Biochemist: The target is a nucleotidyltransferase from Bacteroidales: MKLIELNLQRILDLCRKHKVKTLSVFGSILTDRFNDQSDVDLLVDFEPIDHDTFDYVGNYFDLKDSLEQLFNRKVDLIEYGKNLNPIFKALVDKKKQLIYG

The starting nanobody, numbered sequentially along the chain, is: EVQLLESGGGLVQAGDSLRLSCAASGRTSDILLVGWFRQAPGKEREFVAAINWSKGSTYYADSVKGRFTISRDNAKNTVYLQMNSLKPEDTAIYYCAAIGLENHVLTTTPEGWGYWGQGTQVTVSS

Here is the predicted structure of the unmutated complex.
Amino acid sequence: MKLIELNLQRILDLCRKHKVKTLSVFGSILTDRFNDQSDVDLLVDFEPIDHDTFDYVGNYFDLKDSLEQLFNRKVDLIEYGKNLNPIFKALVDKKKQLIYG
Amino acid sequence: EVQLLESGGGLVQAGDSLRLSCAASGRTSDILLVGWFRQAPGKEREFVAAINWSKGSTYYADSVKGRFTISRDNAKNTVYLQMNSLKPEDTAIYYCAAIGLENHVLTTTPEGWGYWGQGTQVTVSS
Repeated sequence: MKLIELNLQRILDLCRKHKVKTLSVFGSILTDRFNDQSDVDLLVDFEPIDHDTFDYVGNYFDLKDSLEQLFNRKVDLIEYGKNLNPIFKALVDKKKQLIYG
Repeated sequence: EVQLLESGGGLVQAGDSLRLSCAASGRTSDILLVGWFRQAPGKEREFVAAINWSKGSTYYADSVKGRFTISRDNAKNTVYLQMNSLKPEDTAIYYCAAIGLENHVLTTTPEGWGYWGQGTQVTVSS
């Protein structure tokens, strides 16, 4: 996970800015298949916050855009929680790696 | 209980503009996001743009920033995608999609979107 290690401080700063509770990687970045053309697959769980004063959708897209700028590649950012497909959740829970939180 | 109907696709030349429409019906008060995906031949569906249904904030994939504009007409429950400076690479079936307020997963991957239109073909010739 050289890409994560090289950018770790900036990733942590973005997570604090965007009210992230946890951020994990999954997919090809955890395998030998990861290369300069690979997307970065991320699972995000946000802190519980007052929806009346917080733009939840805007915050999600701003985080996604900032991570894409940081990594100079496409980021698949998927909200992690109870609504996630149960089969997919079981698979990523076995193989995901926490990077913040 | 949300239905989406796309229109406005067609054949145009590179450099042309085209406007797609997505009319929403049913329980439209249940919509959080409306957006557009596209699928070129032999490729997976990819995110193009989205608009927050109630607040009107807009979001774009990098490949279309500056060329495409998503907007809405609240009186008509319709979302538009204005596509300017079209390129042959924009050739695809364009799908309108929506994320509902309840039981949502925020994502730009197609699997997280619960409502889909039938798609409209856009072909850009050189």

Structural biologist: Every structure and binding outcome here comes from computation, not experimental measurement.

Biochemist: Take Asn103His with Leu106Ala, both in the binder's CDR3. Asn103 grazes the target's Asn83, while Leu106 packs against Tyr56, Val57, Tyr60 and Glu79 and hydrogen-bonds to Glu79 through its backbone. Is predicted binding preserved?

Structural biologist: No, it's sharply reduced, and no reliable complex emerges. Trimming such a well-packed leucine is a plausible cause, but the paired mutations can't be separated.

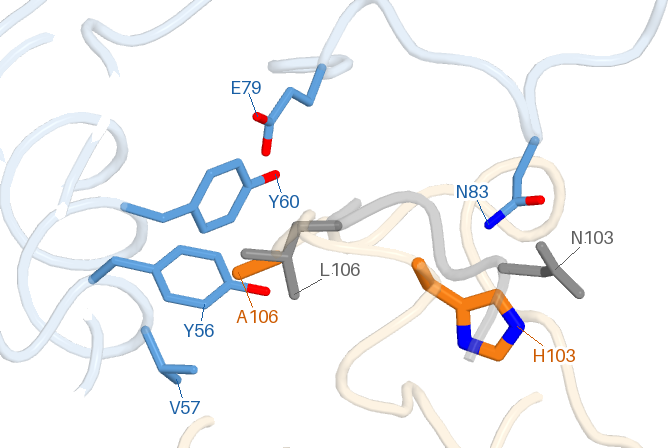
Leu106Ala and Asn103His near target Tyr56, Val57, Tyr60, Glu79 and Asn83, with old side chains gray, new ones orange and target residues blue. Throughout, dashed lines are the polar contacts of just the one model drawn; only those that persist from model to model count as bonds in the text.

Biochemist: Thr107, in CDR3, rests on the target's Ile78. With Thr107Asn, is the binder predicted to become less sticky?

Structural biologist: No, about equally sticky. Asparagine still touches Ile78, and the binder's His104 gains a hydrogen bond to target Glu79. Another small polar residue seems acceptable, but the parent sequence stays.

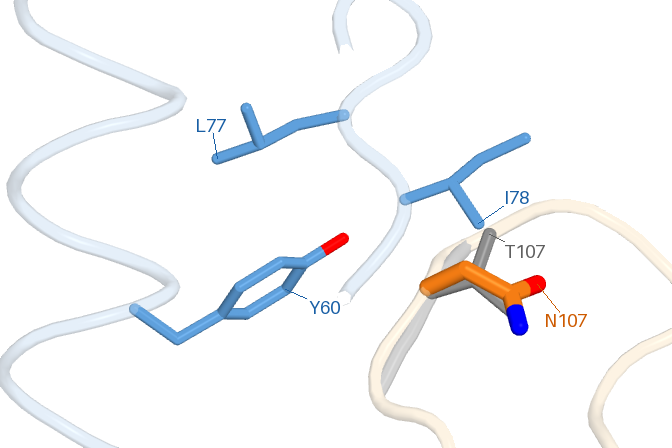
Thr107Asn beside target Tyr60, Leu77 and Ile78.

Biochemist: Lys55, in CDR2, brushes the target's Phe54 and Asp55. Would Lys55Trp, together with Thr107Lys at that Ile78 contact, change predicted binding?

Structural biologist: Yes, it's much weaker, with no dependable pose. Either the bulky ring or the long, charged lysine might be responsible.

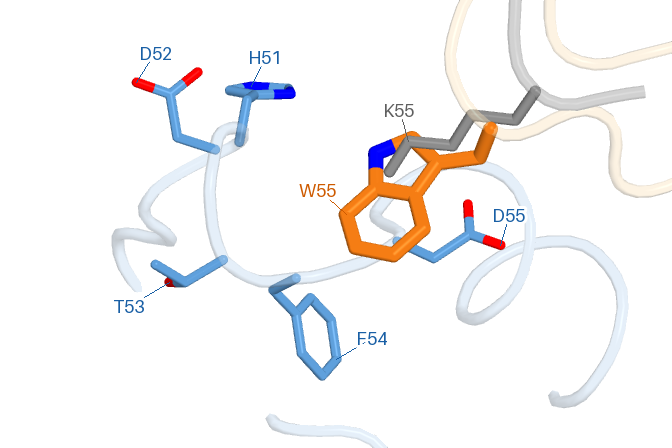
Lys55Trp near target His51, Asp52, Thr53, Phe54 and Asp55.

Biochemist: Glu111, in CDR3, has no lasting contact with the target. Is binding preserved in the Glu111Phe variant?

Structural biologist: Preserved and improved, by prediction. The ring packs against the target's Ile78, Leu84 and Phe88, probably covering a hydrophobic patch that a charged glutamate suits poorly. This becomes the parent sequence.

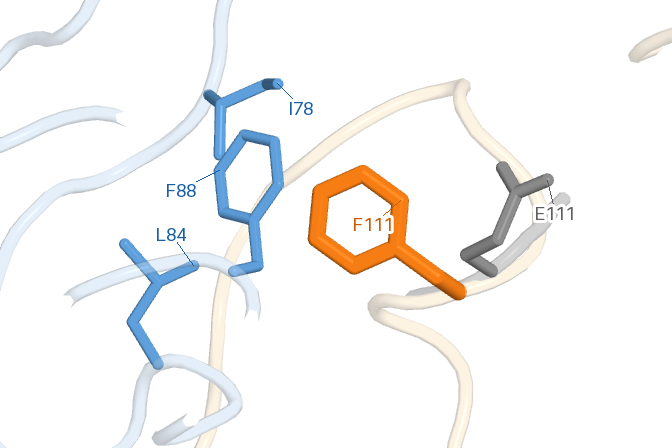
Glu111Phe with target Ile78, Leu84 and Phe88.

Biochemist: Leu33, in CDR1, lies against the target's Phe61. Thr108, in CDR3, touches Phe61 and Lys64 and makes a backbone hydrogen bond to Tyr60. Does Leu33Phe with Thr108Val make the binder less sticky?

Structural biologist: Yes, far less in the prediction, which finds no convincing complex. A larger ring could crowd Phe61, or threonine's hydroxyl could be missed, since valine is otherwise similar in shape.

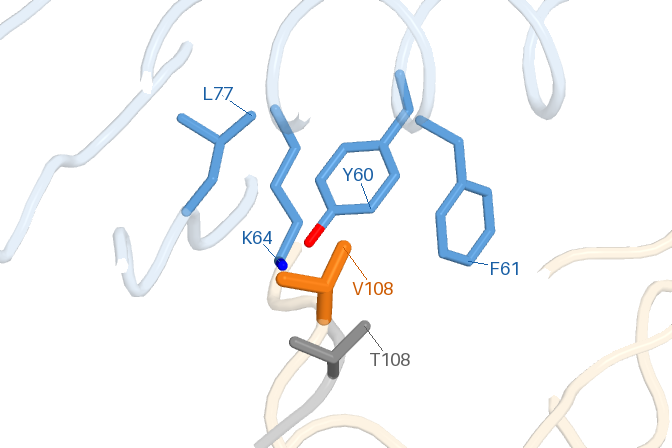
Thr108Val, laid onto the earlier design's pose, near target Tyr60, Phe61 and Lys64.

Biochemist: Val105, in CDR3, packs against the target's Glu79, Asn83 and Leu84, next to Leu106 and its backbone bonds to Glu79. Would Val105Trp with Leu106Pro bind any differently?

Structural biologist: Yes, it's predicted to bind much more weakly, without a trustworthy pose. Proline lacks the amide hydrogen for backbone pairing, and tryptophan needs far more room than valine. Either could disrupt this stretch.

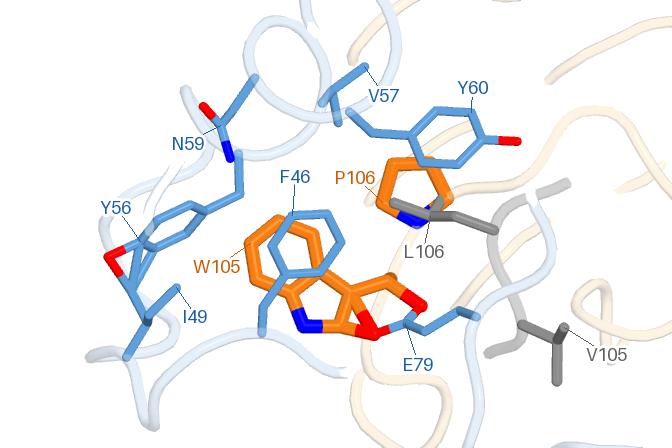
Leu106Pro and Val105Trp near target Tyr56, Val57, Tyr60 and Glu79.

Biochemist: Is binding preserved with Thr108Leu alone, replacing the threonine that meets the target's Tyr60, Phe61 and Lys64?

Structural biologist: No, predicted binding is reduced. Leucine keeps the packing on Phe61 and Lys64 but loses the backbone bond to Tyr60, and the binder's Leu106 slips off target Val57. The larger side chain may nudge the loop out of place.

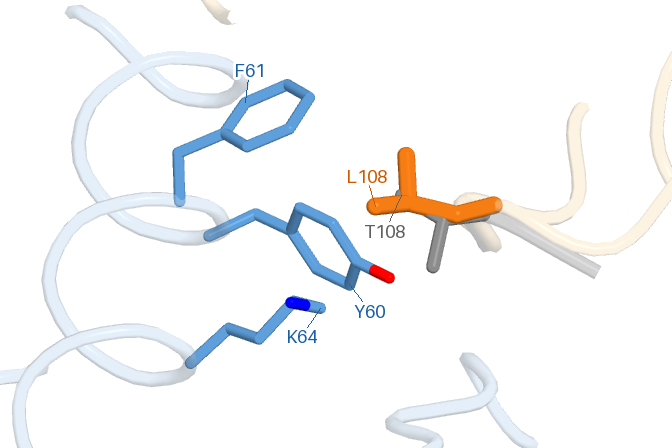
Thr108Leu against target Tyr60, Phe61 and Lys64.

Biochemist: With Thr108Gln, at the same contact with Tyr60, Phe61 and Lys64, does the binder become less sticky?

Structural biologist: Yes, the predicted drop is large. Glutamine packs on Phe61 and Lys64 and even hydrogen-bonds to Lys64, but the Tyr60 bond again disappears. Polarity alone apparently isn't enough; threonine's compactness seems to matter too.

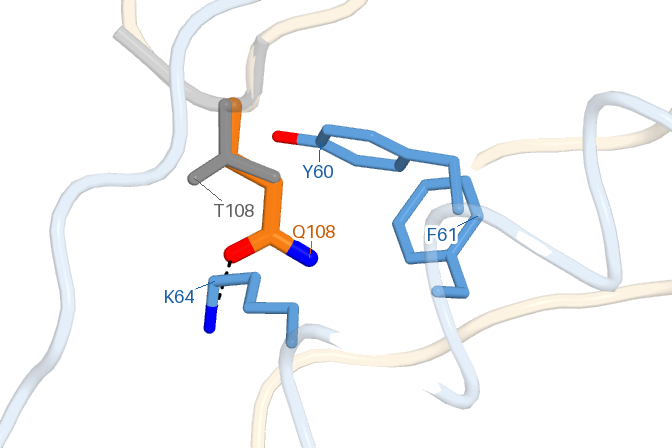
Thr108Gln against target Tyr60, Phe61 and Lys64.

Biochemist: Would Leu106Phe alter binding, given that the leucine sits among the target's Tyr56, Val57, Tyr60 and Glu79?

Structural biologist: Yes, modelled binding is much weaker. Phenylalanine keeps those neighbours and the backbone bonds, so its own contacts don't explain the loss. Elsewhere, the binder's Leu32 leaves target Val57 and its Tyr59 leaves Gly58, although its Asn52 now reaches Val57. Perhaps the ring shifts the overall fit.

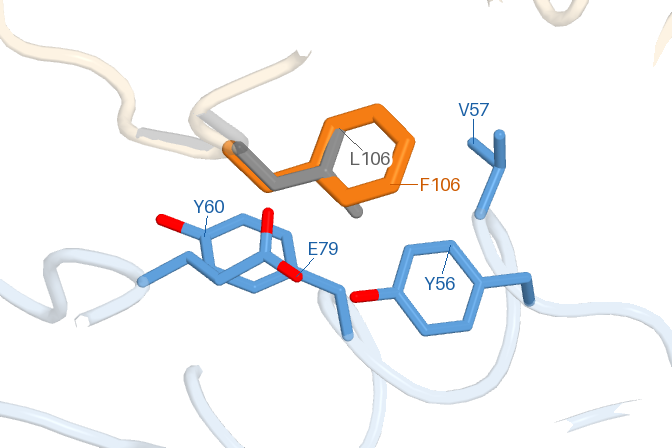
Leu106Phe among target Tyr56, Val57, Tyr60 and Glu79.

Biochemist: Tyr59, in CDR2, lies across the target's Val57, Gly58 and Phe61. Is binding preserved in the Tyr59Asp variant?

Structural biologist: Yes, essentially preserved in the prediction. Aspartate touches Phe61 and forms a salt bridge with Lys64, but sits near the target's like-charged Asp65. The binder's Asn52 gains a hydrogen bond to target Asp55, while Phe47 and Thr108 lose their contact with Phe61. Gains and losses may cancel, and the parent sequence keeps tyrosine.

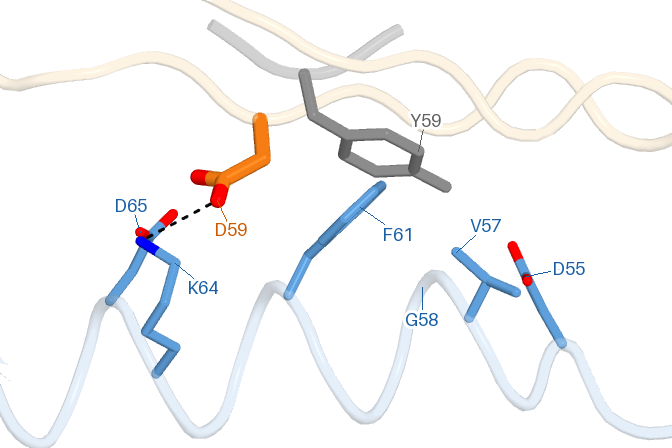
Tyr59Asp near target Val57, Gly58, Phe61, Lys64 and Asp65.

Biochemist: Ser29, in CDR1, makes no steady contact, and Thr109, in CDR3, packs against the target's Asp76. Does Ser29Phe with Thr109Gln leave the binder less sticky?

Structural biologist: No, it's predicted to become stickier. Gln109 hydrogen-bonds to Asp76, Phe29 still has no steady partner, and the binder's Phe111 loses touch with target Leu84. An amide donor suits a carboxylate, making glutamine the likelier contributor, though neither mutation appears alone. Both join the parent sequence.

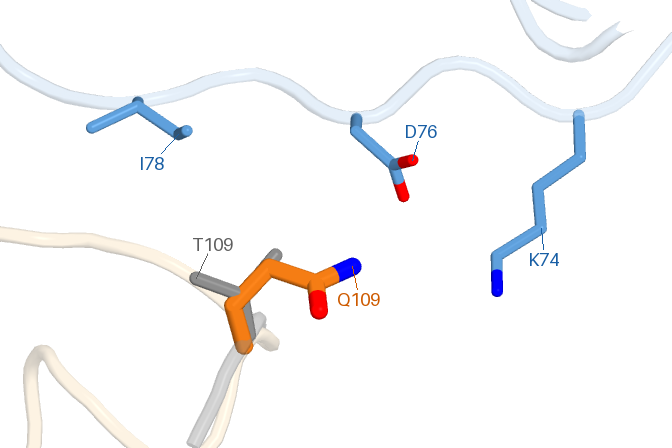
Thr109Gln near target Lys74, Asp76 and Ile78.

Biochemist: Tyr59 covers the target's Val57, Gly58 and Phe61, and Thr108 now touches just Phe61 and Lys64. Would Tyr59Ile with Thr108Pro bind any differently?

Structural biologist: Yes, far more weakly by prediction, and no credible complex forms. Since position 59 tolerates aspartate, I suspect proline constraining the loop at the sensitive position 108, but that's an inference.

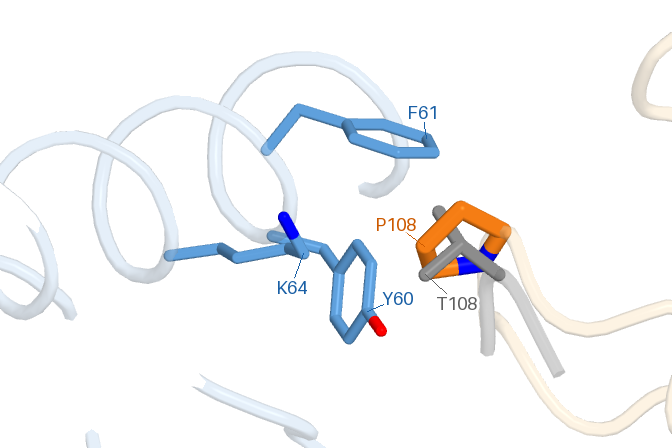
Thr108Pro near target Tyr60, Phe61 and Lys64.

Biochemist: Gly114, in CDR3, makes no regular contact with the target. Is binding preserved with Gly114Ala?

Structural biologist: Yes, computed binding is essentially unchanged. Alanine doesn't engage the target either, so its methyl group probably matters little, although the binder's Asn103 loses contact with target Asn83. The mutation isn't kept.

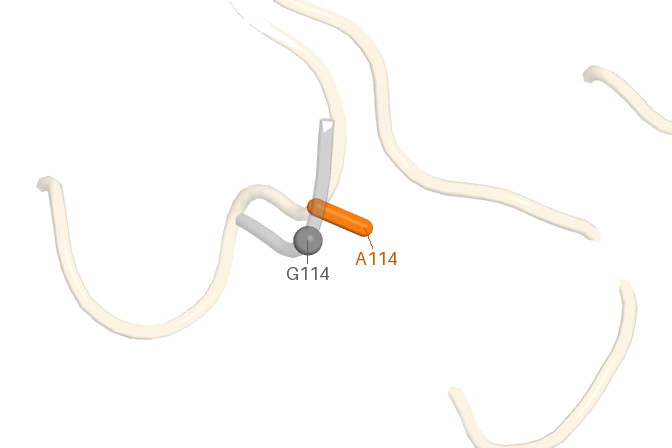
Gly114Ala, with no target residue close enough to be drawn.

Biochemist: Leu32, in CDR1, rests on the target's Val57, and Leu106 still contacts Tyr56, Val57, Tyr60 and Glu79. With Leu32Ala and Leu106Gly, is the binder less sticky?

Structural biologist: Yes, predicted binding falls steeply, leaving no reliable pose. Both mutations remove hydrophobic bulk around Val57, and glycine may also loosen the loop. I can't apportion the loss between them.

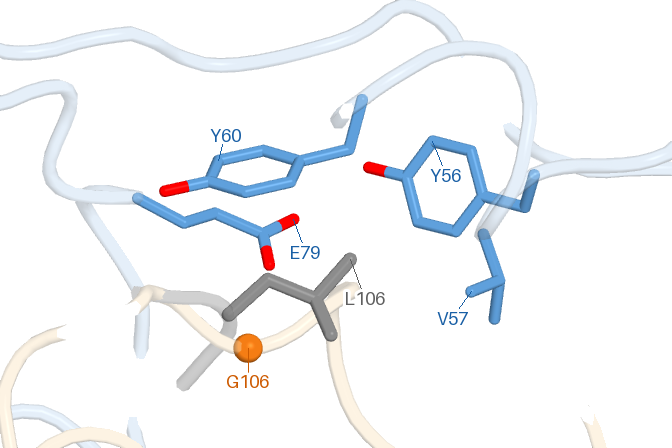
Leu106Gly near target Tyr56, Val57, Tyr60 and Glu79.

Biochemist: Asn52, in CDR2, only skims the target's Asp55 and Val57. Would Asn52Gly make any difference?

Structural biologist: Yes, it's predicted to bind more strongly. Glycine itself hardly meets Val57, but the binder's Ala50 now packs on target Phe61 as its Phe47 moves off, and its Tyr59 shifts from Val57 and Gly58 to Lys64 and Asp65. Removing the side chain may let CDR2 settle differently. This becomes the parent sequence.

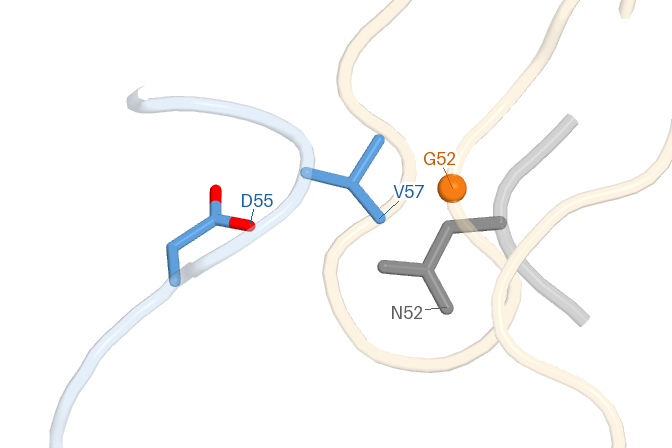
Asn52Gly near target Asp55 and Val57.

Biochemist: Tyr59 now packs against the target's Phe61, Lys64 and Asp65 and hydrogen-bonds to Glu68. Is binding preserved in the Tyr59Ser variant?

Structural biologist: Yes, essentially preserved in the model. Serine keeps only the Phe61 contact, and the binder's Ala50 loses its own contact there. The contacts don't explain this tolerance, but as with aspartate, the ring seems dispensable. The parent sequence stays.

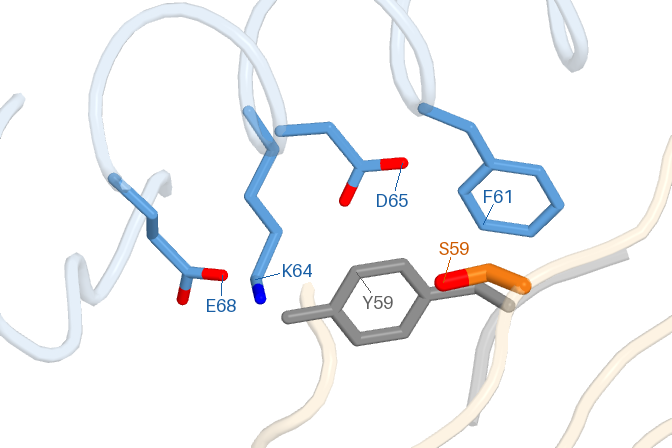
Tyr59Ser near target Phe61, Lys64, Asp65 and Glu68.

Biochemist: Which design comes out best overall?

Structural biologist: The one carrying Ser29Phe, Asn52Gly, Thr109Gln and Glu111Phe. It has a confidently modelled interface and is predicted to bind far better than the start. Its sequence is: EVQLLESGGGLVQAGDSLRLSCAASGRTFDILLVGWFRQAPGKEREFVAAIGWSKGSTYYADSVKGRFTISRDNAKNTVYLQMNSLKPEDTAIYYCAAIGLENHVLTTQPFGWGYWGQGTQVTVSS

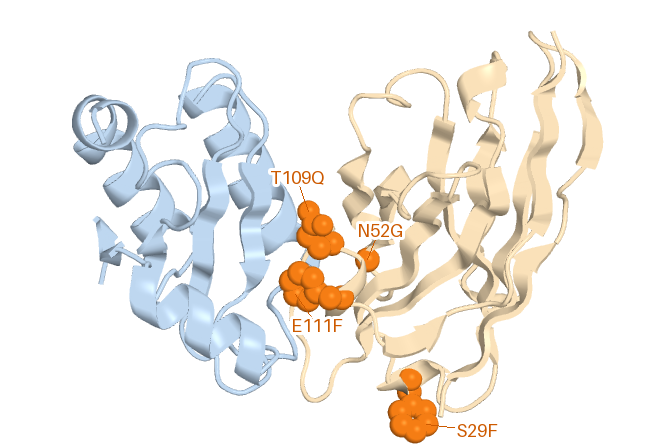
The whole final complex, with the target pale blue, the binder pale orange and side chains that differ from the start as orange spheres.

Biochemist: What does this target want from a binder?

Structural biologist: The predictions favor a CDR3 that fits closely around the target's Glu79. The binder's Leu106 pairs its backbone with that residue and packs against Tyr56 and Tyr60, while His104 hydrogen-bonds to Glu79 and Val105 reaches Asn83 and Leu84. Phenylalanine at 111 supplies hydrophobic cover for target Ile78. Glutamine at 109 offers a hydrogen bond to Asp76, though its benefit is seen only together with Phe29.

On the target's helix, the models favor keeping the binder's Leu32 and Leu33 against Val57 and Phe61, with glycine at 52 apparently letting CDR2 settle alongside. Position 59 tolerates aspartate or serine, 107 asparagine and 114 alanine, without predicted gain.

They disfavor replacing Leu106 or Thr108. Phenylalanine at 106 and leucine or glutamine at 108 each weaken predicted binding alone, and every paired variant that changes either position loses a reliable pose. Thr108 has no steady contact in the final model, so its role may be partly to shape the loop. At both positions, avoid extra bulk, even when it keeps the old packing or adds a hydrogen bond.